# Fitting a nanobody to a DUF2835 protein

The target is a DUF2835 domain-containing protein from Gammaproteobacteria, and the sequence used may cover just one domain.

Target sequence: MNQIVVDIHIDSEEVLKAYHGAEFVYAQALDGRRIRFPVNILWSFIGHDGIHGRFVITYNDHNKFERVERL

Starting nanobody (VHH): QVQLVESGGGSVQAGGSLRLSCAASGSISSALVSGWYRQAPGKQRELVAAIFQNGVRLYADFVKGRFTISRDNAKNTVYLQMNSLKPEDTAVYYCKADYRSSGSLDDLESYWGQGTQVTVSS

Co-folded model of the target and the binder:
């Protein structure tokens, strides 16, 4: 299991585009790594102003996402 | 399996109102997100409104406060209240619900209704 910590700031307009278009988020982690993930793994964290926060993303060696936690 | 059945469509004059209902055969409160899309002839299907499991509601810009999405978890039903209807709102309206599958976190099971026609005359 691999973990990566990212800061995410996506406004509500961008969430709607991603939901409609099944889009990916490209983020640079706090440790400098880059990750791409489908926005849908963050939908439990949606707020009125979009998705904002620092998240720990857990994924396996086949790049399948297991868990997301907000710090 | 979840089945979604839309109702409430019909013909109305410009400025009128309609309320669409989407009845789900399973729990709508466990859907990660549910919402309404529309498609006019010759056009791409477009998102109208979404309501997330936590109750957050998002709307496409063209809605401009005219439509309201809501959910009744006890009745397993999602609603779209459509006010101040315009001829350009004429389309088939589809309900969609997305559920998280038991696989990886990014695996979703999506279900669509059959659609209900909305026709707005000037």
């Amino acid at each position: 299991m691999n973990q990566i910590v990212v800061d995410i700031h996506i406004d509500s307009e961008e969430v709607l585009k991603a939901y409609h278009g099944a889009e990916f988020v490209y983020a640079q982690a706090l440790d400098g790594r880059r990750i791409r993930f489908p926005v849908n793994i963050l939908w439990s964290f949606i707020g009125h102003d979009g998705i904002h926060g620092r998240f720990v993303i857990t994924y396996n060696d086949h790049n399948k996402f297991e868990r997301v936690e907000r710090l | 399996q979840v089945q979604l059945v839309e109702s409430g469509g019909g013909s109305v004059q410009a400025g009128g109102s309609l309320r669409l209902s989407c009845a789900a055969s399973g729990s709508i409160s466990s859907a990660l997100v549910s919402g309404w899309y529309r498609q006019a002839p010759g056009k791409q299907r477009e998102l109208v409104a979404a309501i997330f499991q936590n109750g957050v509601r998002l709307y496409a810009d063209f809605v401009k406060g005219r439509f309201t999405i809501s959910r009744d978890n006890a009745k397993n039903t999602v609603y779209l209240q459509m006010n101040s209807l315009k001829p350009e709102d004429t389309a088939v309206y589809y309900c969609k619900a997305d559920y998280r599958s038991s696989g990886s976190l990014d695996d979703l099971e999506s279900y669509w209704g059959q659609g209900t026609q909305v026709t707005v005359s000037s």

The site includes the target's helical residues V15, L16, Y19, H20, N40, I41 and W43, loop residues I46 to H48, K64 and F65, and strand residues P38 and E66 to V68. Numbering is sequential along each chain and follows no antibody scheme.

All structures here are modeled, so every effect on binding is a prediction rather than a measurement. Each mutant is made from, and compared with, the best design so far, called the incumbent.

## 1. F52L

What happens when leucine replaces the aromatic ring at CDR2 position 52?

Result: Computed binding goes down sharply. Leucine still meets target W43 and I46, but binder Y37, L47 and A50 all lose their packing against target Y19. The ring may help seat the neighboring surface of the binder.

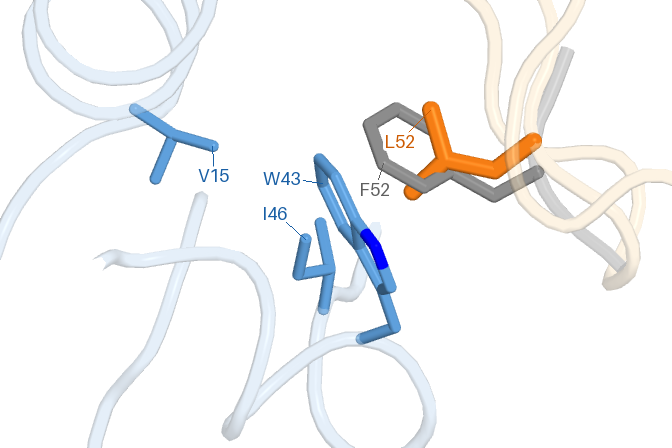
F52L, with the old side chain in gray, the new one in orange, and target V15, W43 and I46 in blue. Only one of the repeated predictions is pictured each time, with dashes for its possible hydrogen bonds; a bond that most other predictions lack is treated as absent in the text.

## 2. V56P/L105E

How does the binder fare with proline in CDR2 and glutamate in CDR3?

Result: It is a far poorer predicted binder, with no reliable placement on the target. In the incumbent, V56 rests on target I46, G47 and H48, and L105 on target I41 and F65 to R67. Proline may distort CDR2, and a charge probably suits the greasy I41 and F65 poorly.

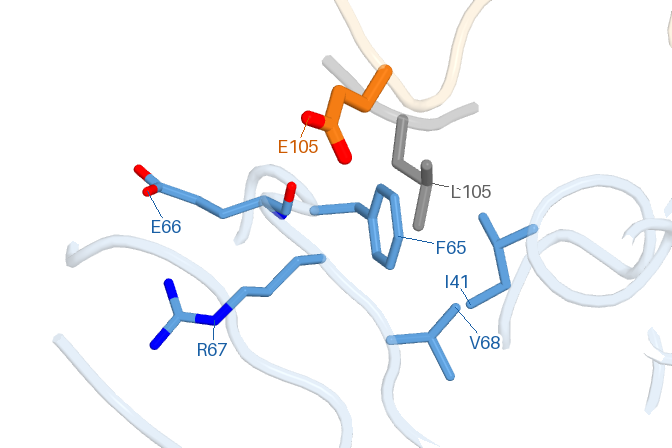
L105E beside target I41 and F65 to V68.

## 3. N54Y/D106Y

What if each of those loops receives a tyrosine?

Result: The mutant underperforms badly in silico, and its position on the target is uncertain. The original N54 hydrogen-bonds to the backbone of target I46, while D106 lies against target P38 and F65. One or both rings may be too bulky for these spots.

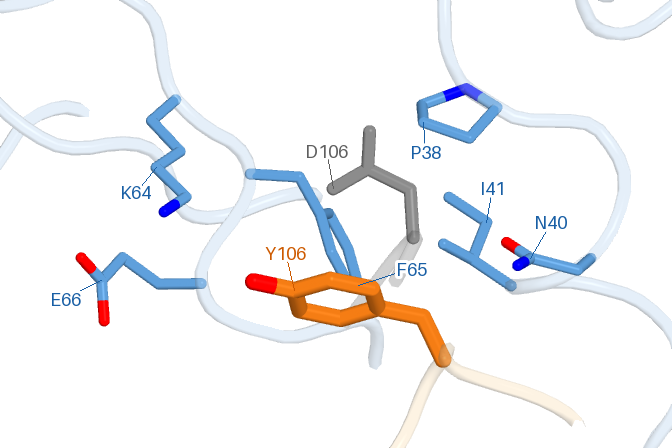
D106Y among target P38, N40, K64 and F65.

## 4. R57A/L108Q

What follows from trimming a CDR2 arginine and making a CDR3 leucine polar?

Result: Computed binding goes up, and this mutant becomes the incumbent. Q108 gives up leucine's contact with target W43 but stays against target N40, adding a hydrogen bond to its backbone. A57 grazes target H48, where arginine has no stable partner. Binder D106 also gains a salt bridge to target K64 and a hydrogen bond to the F65 backbone. Either mutation could be responsible.

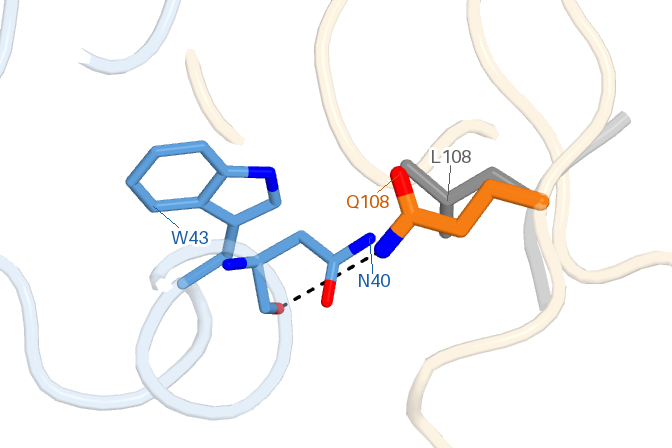
L108Q with target N40 and W43.

## 5. N54K/L58H

How do lysine and histidine do together in CDR2?

Result: The mutant is expected to be a weaker binder. H58 keeps leucine's contacts with target S12, V15, L16 and I46 and adds a hydrogen bond to the G47 backbone. K54 leans on target S44 but loses asparagine's bond to the I46 backbone, a loss that may outweigh the gains.

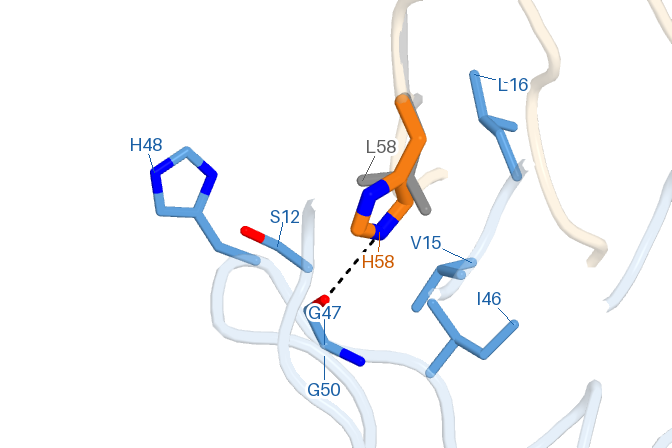
L58H near target S12, V15, L16, I46 and G47.

## 6. S34L

Does it matter if a CDR1 serine grows into leucine?

Result: Computed binding is about the same, and the incumbent stays. Neither side chain has lasting contact with the target, which probably explains the indifference.

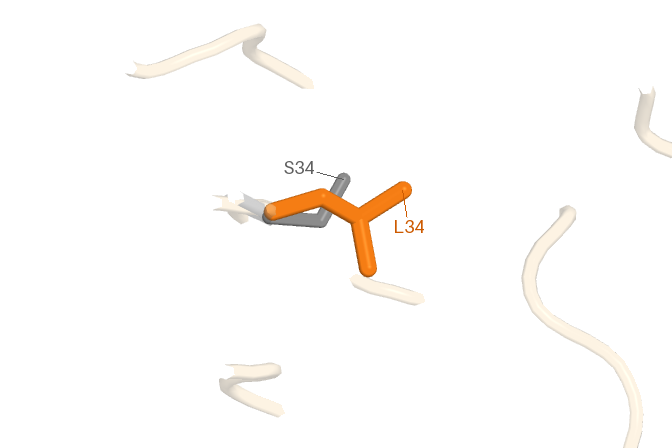
S34L, with no target residue near enough to draw.

## 7. S104I/L105E

What do adjacent isoleucine and glutamate do in CDR3?

Result: The pair is computed to be strongly unfavorable. Position 104 leaves target K64, and position 105 loses both its packing and its backbone bond to target F65. Binder D106 also lets go of target P38, N40 and K64. Both mutants carrying L105E do badly, which casts suspicion on the charge without isolating it.

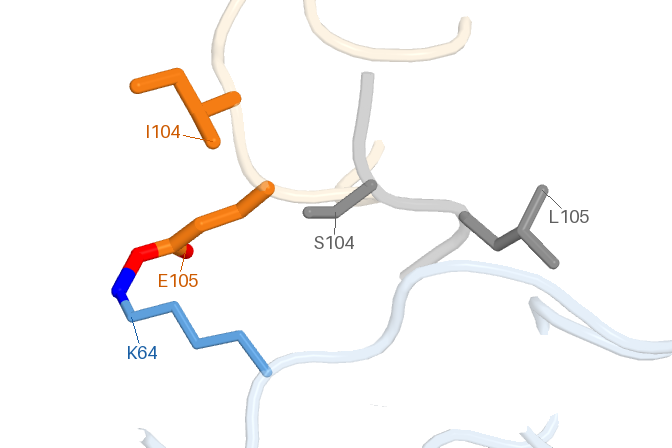
S104I/L105E and target K64, with the old binder superimposed on the new pose.

## 8. N54M/Q108N

What if CDR2 loses an amide while one in CDR3 is shortened?

Result: Computed binding drops steeply. M54 only brushes target S44, and N108 only brushes target N40 and W43. The hydrogen bonds from these positions to the target backbone at I46 and N40 are gone, presumably because methionine lacks a donor and asparagine lacks glutamine's reach.

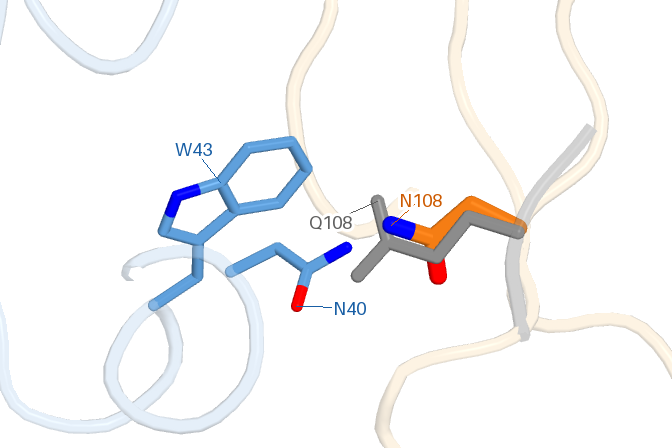
Q108N beside target N40 and W43.

## 9. L105I/D106E

How does CDR3 respond to two conservative swaps?

Result: Predicted binding holds roughly level, so neither is kept. I105 preserves the backbone bond to target F65 and most of the packing, missing V68. E106 retains aspartate's contacts except the salt bridge to target K64, which appears dispensable here.

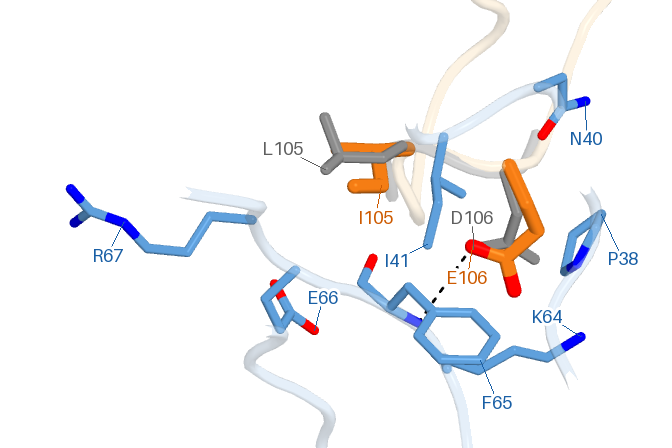
L105I/D106E among target P38, N40, I41 and K64 to R67.

## 10. A50G/L58M

What comes of putting glycine and methionine into CDR2?

Result: This is a poorer predicted binder. Without alanine's methyl group, position 50 no longer reaches target Y19. M58 keeps target S12, V15 and I46 but loses L16. Both changes thin the hydrophobic cover on this helix, a likely reason for the decline.

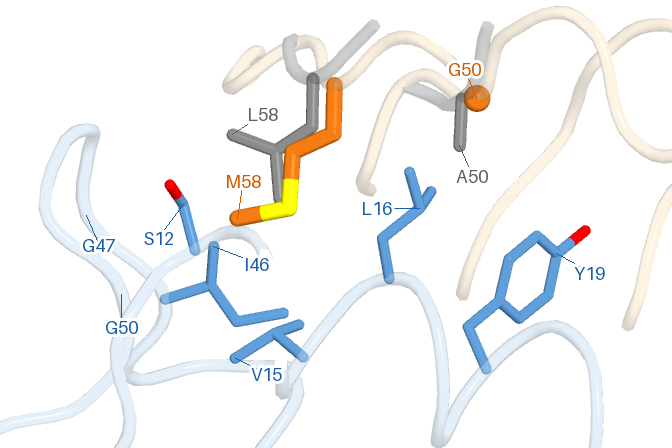
A50G/L58M with target S12, V15, L16, Y19 and I46.

## 11. D107M/Q108L

What if CDR3 takes methionine at 107 and returns to leucine at 108?

Result: The mutant underperforms in silico. Position 107 loses its salt bridge to target K64, and L108 regains target W43 at the expense of the hydrogen bond to N40. Binder L105 also loses its backbone bond to target F65, suggesting that these polar contacts help position the loop.

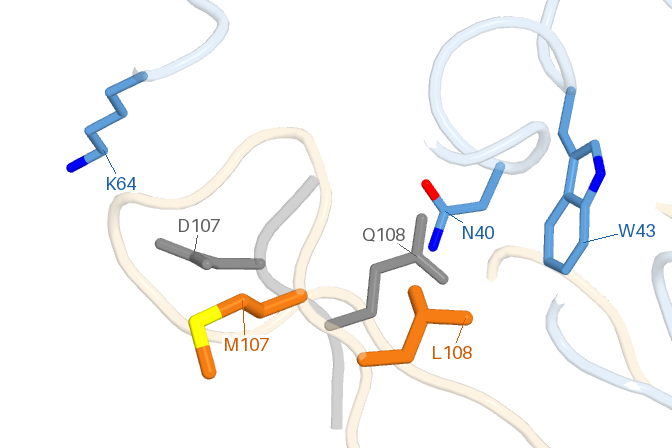
D107M/Q108L near target N40, W43 and K64.

## 12. L105Y/D106W

How do two large aromatic side chains fare in CDR3?

Result: The mutant is expected to be a much weaker binder. W106 spreads over target F37, P38, I41 and F65, but Y105 retains only its packing on F65. The salt bridges from binder positions 106 and 107 to target K64 disappear. The added bulk seems to displace the loop.

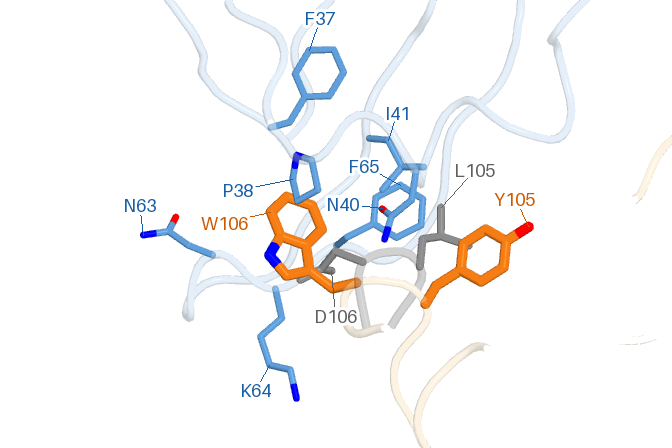
L105Y/D106W among target F37, P38, I41, K64 and F65.

## 13. F52W

What happens when tryptophan replaces phenylalanine at CDR2 position 52?

Result: The mutant outperforms the incumbent in silico and takes its place. W52 keeps target W43 and I46 and also reaches V15 and L16, while binder L32 gains contact with target W43. This single mutation earns the credit, probably because its broader ring spans hydrophobic residues from separate stretches of the target.

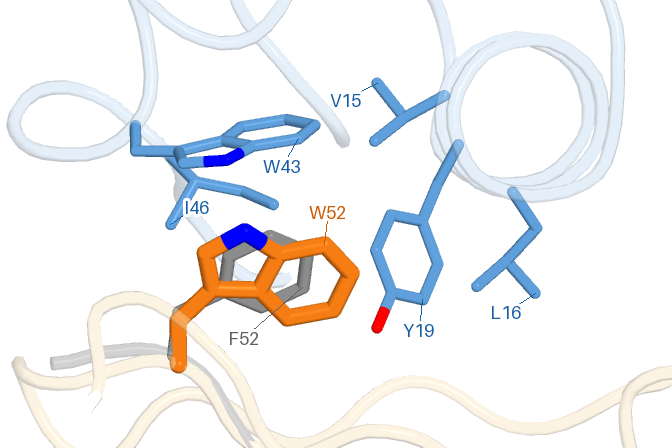
F52W with target V15, L16, Y19, W43 and I46.

## 14. W52I

And what about isoleucine at the same position?

Result: Computed binding falls a long way. I52 touches target W43 and I46 but not V15 or L16, and binder L58 slips off target S12 and V15. Taken with F52L, this suggests that being hydrophobic is not enough here and that a large, flat ring matters.

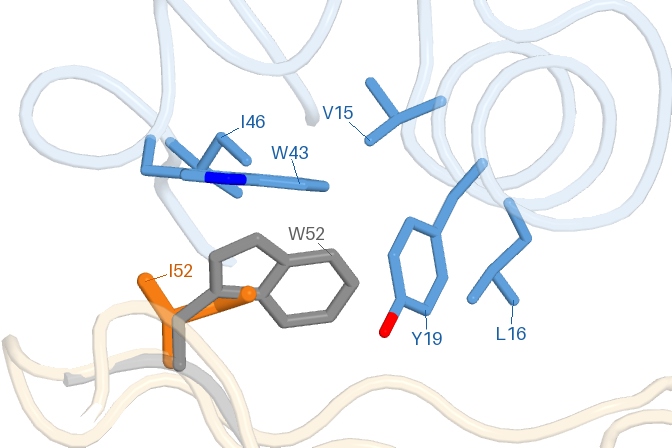
W52I with target V15, L16, Y19, W43 and I46.

## 15. G103E

Does it matter if a CDR3 glycine becomes glutamate?

Result: Predicted binding is essentially unchanged, and glycine stays. Neither residue engages the target consistently, so the new charge probably remains in solvent.

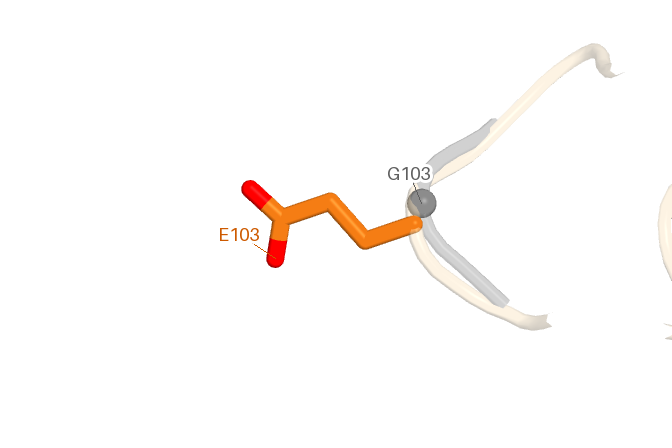
G103E, with no target residue within drawing range.

## 16. A50L/Y59S

What follows from enlarging one CDR2 side chain and shrinking another?

Result: The pair is computed to be favorable and is carried forward. L50 adds target L16 to alanine's contact with Y19, while S59, like tyrosine, only skims L16. Binder Y37 gains a hydrogen bond to target H20, and binder K96 gains one to target Y19, though binder L32 leaves target W43. Better filling by L50 is a plausible cause, but it is not tested alone.

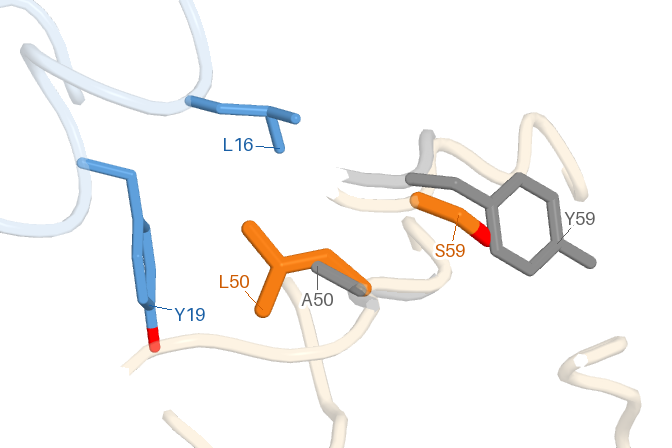
A50L/Y59S beside target L16 and Y19.

## 17. L50N/D106G

How does the binder do with asparagine in CDR2 and glycine in CDR3?

Result: It is a much poorer predicted binder. N50 makes only glancing contact with target L16 and Y19, and the hydrogen bonds just gained by binder Y37 and K96 vanish. G106 keeps its backbone bond to target N40 but loses P38, K64 and F65. Both parts of the interface appear to suffer.

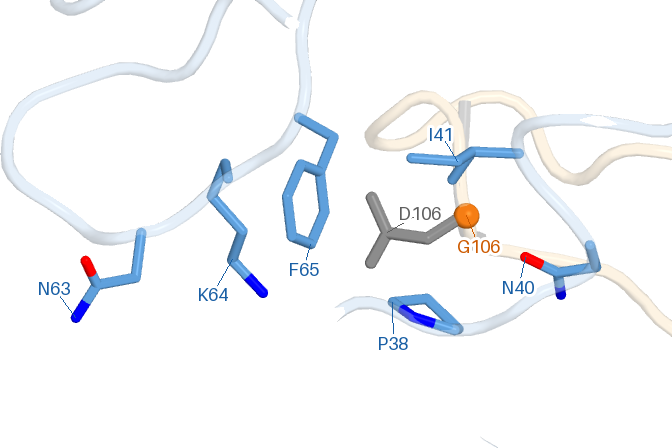
D106G among target P38, N40, K64 and F65.

## 18. V56P/L105P

What if CDR2 and CDR3 each take a proline?

Result: Computed binding goes down heavily. P56 keeps target I46 and G47 but loses H48. P105 loses target R67 and V68 and the backbone bond to F65, consistent with proline having no amide hydrogen to donate. Binder D106 also loses its bond to the backbone of target F65.

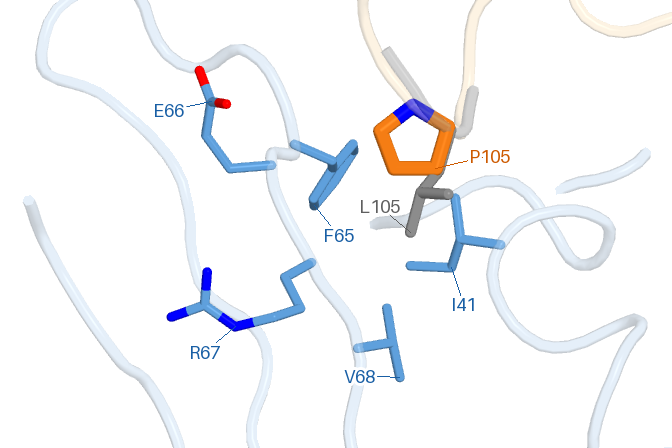
L105P beside target I41 and F65 to V68.

## 19. D98Y/L105V

What comes of a larger residue at 98 and a smaller one at 105 in CDR3?

Result: The mutant underperforms in silico and is set aside. Y98 adds contacts with target E23 and N40, trading a hydrogen bond to Y19 for one to E23. V105 loses target V68 and the backbone bond to F65. Binder Y37 and K96 also lose their respective bonds to target H20 and Y19. The new contacts apparently fail to compensate.

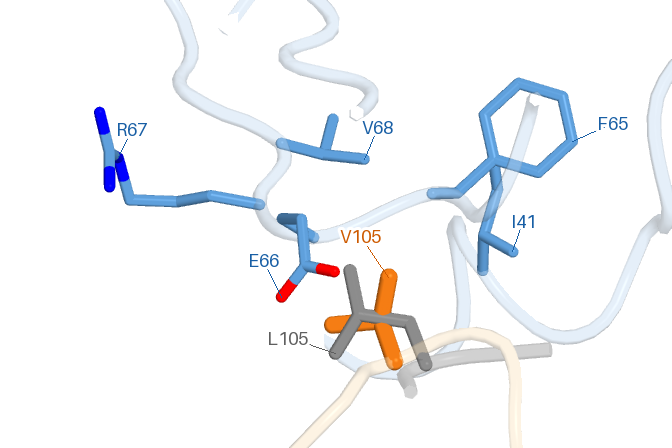
L105V beside target I41 and F65 to V68.

## The final design

The best design is mutant 16, which carries A50L/F52W/R57A/Y59S/L108Q. It is expected to be a far stronger binder than the starting nanobody, and its interface is modeled with confidence.

Final sequence: QVQLVESGGGSVQAGGSLRLSCAASGSISSALVSGWYRQAPGKQRELVALIWQNGVALSADFVKGRFTISRDNAKNTVYLQMNSLKPEDTAVYYCKADYRSSGSLDDQESYWGQGTQVTVSS

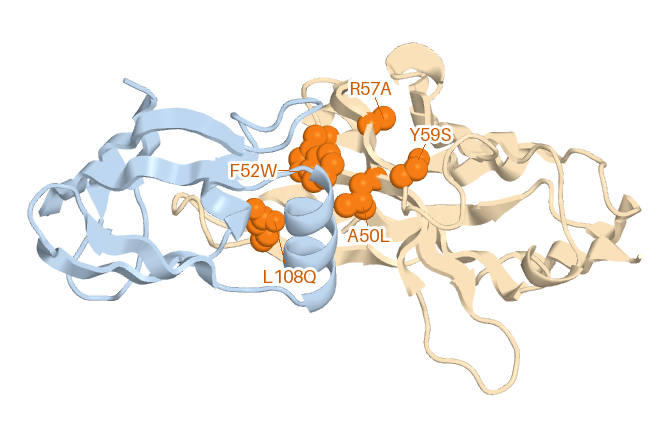
The final complex, with the target in pale blue, the binder in pale orange, and side chains that differ from the start as orange spheres.

## What this target wants

The predictions favor hydrophobic cover over target V15, L16, Y19, W43 and I46. The clearest evidence is at binder position 52, where single mutations place tryptophan above phenylalanine and aliphatic replacements do far worse. The other preferences rest on paired mutations and are less certain. Leucines at binder positions 50 and 58 suit this surface, with V56 against the adjoining target loop.

In CDR3, the models favor leucine or isoleucine at 105, packed against target I41 and F65 and bonded to the F65 backbone. Aspartate or glutamate fits at 106, and binder D107 pairs with target K64. Binder N54 and Q108 offer amides that reach the target backbone at I46 and N40, while binder Y37, K96 and D98 supply hydrogen bonds around target Y19 and H20.

The predictions argue against glutamate, proline, tyrosine or valine at binder position 105, aromatics or glycine at 106, proline at 56, glycine or asparagine at 50, and replacing the amides at 54 and 108. The mutations tried at 34 and 103, which lack stable target contacts, make little computed difference.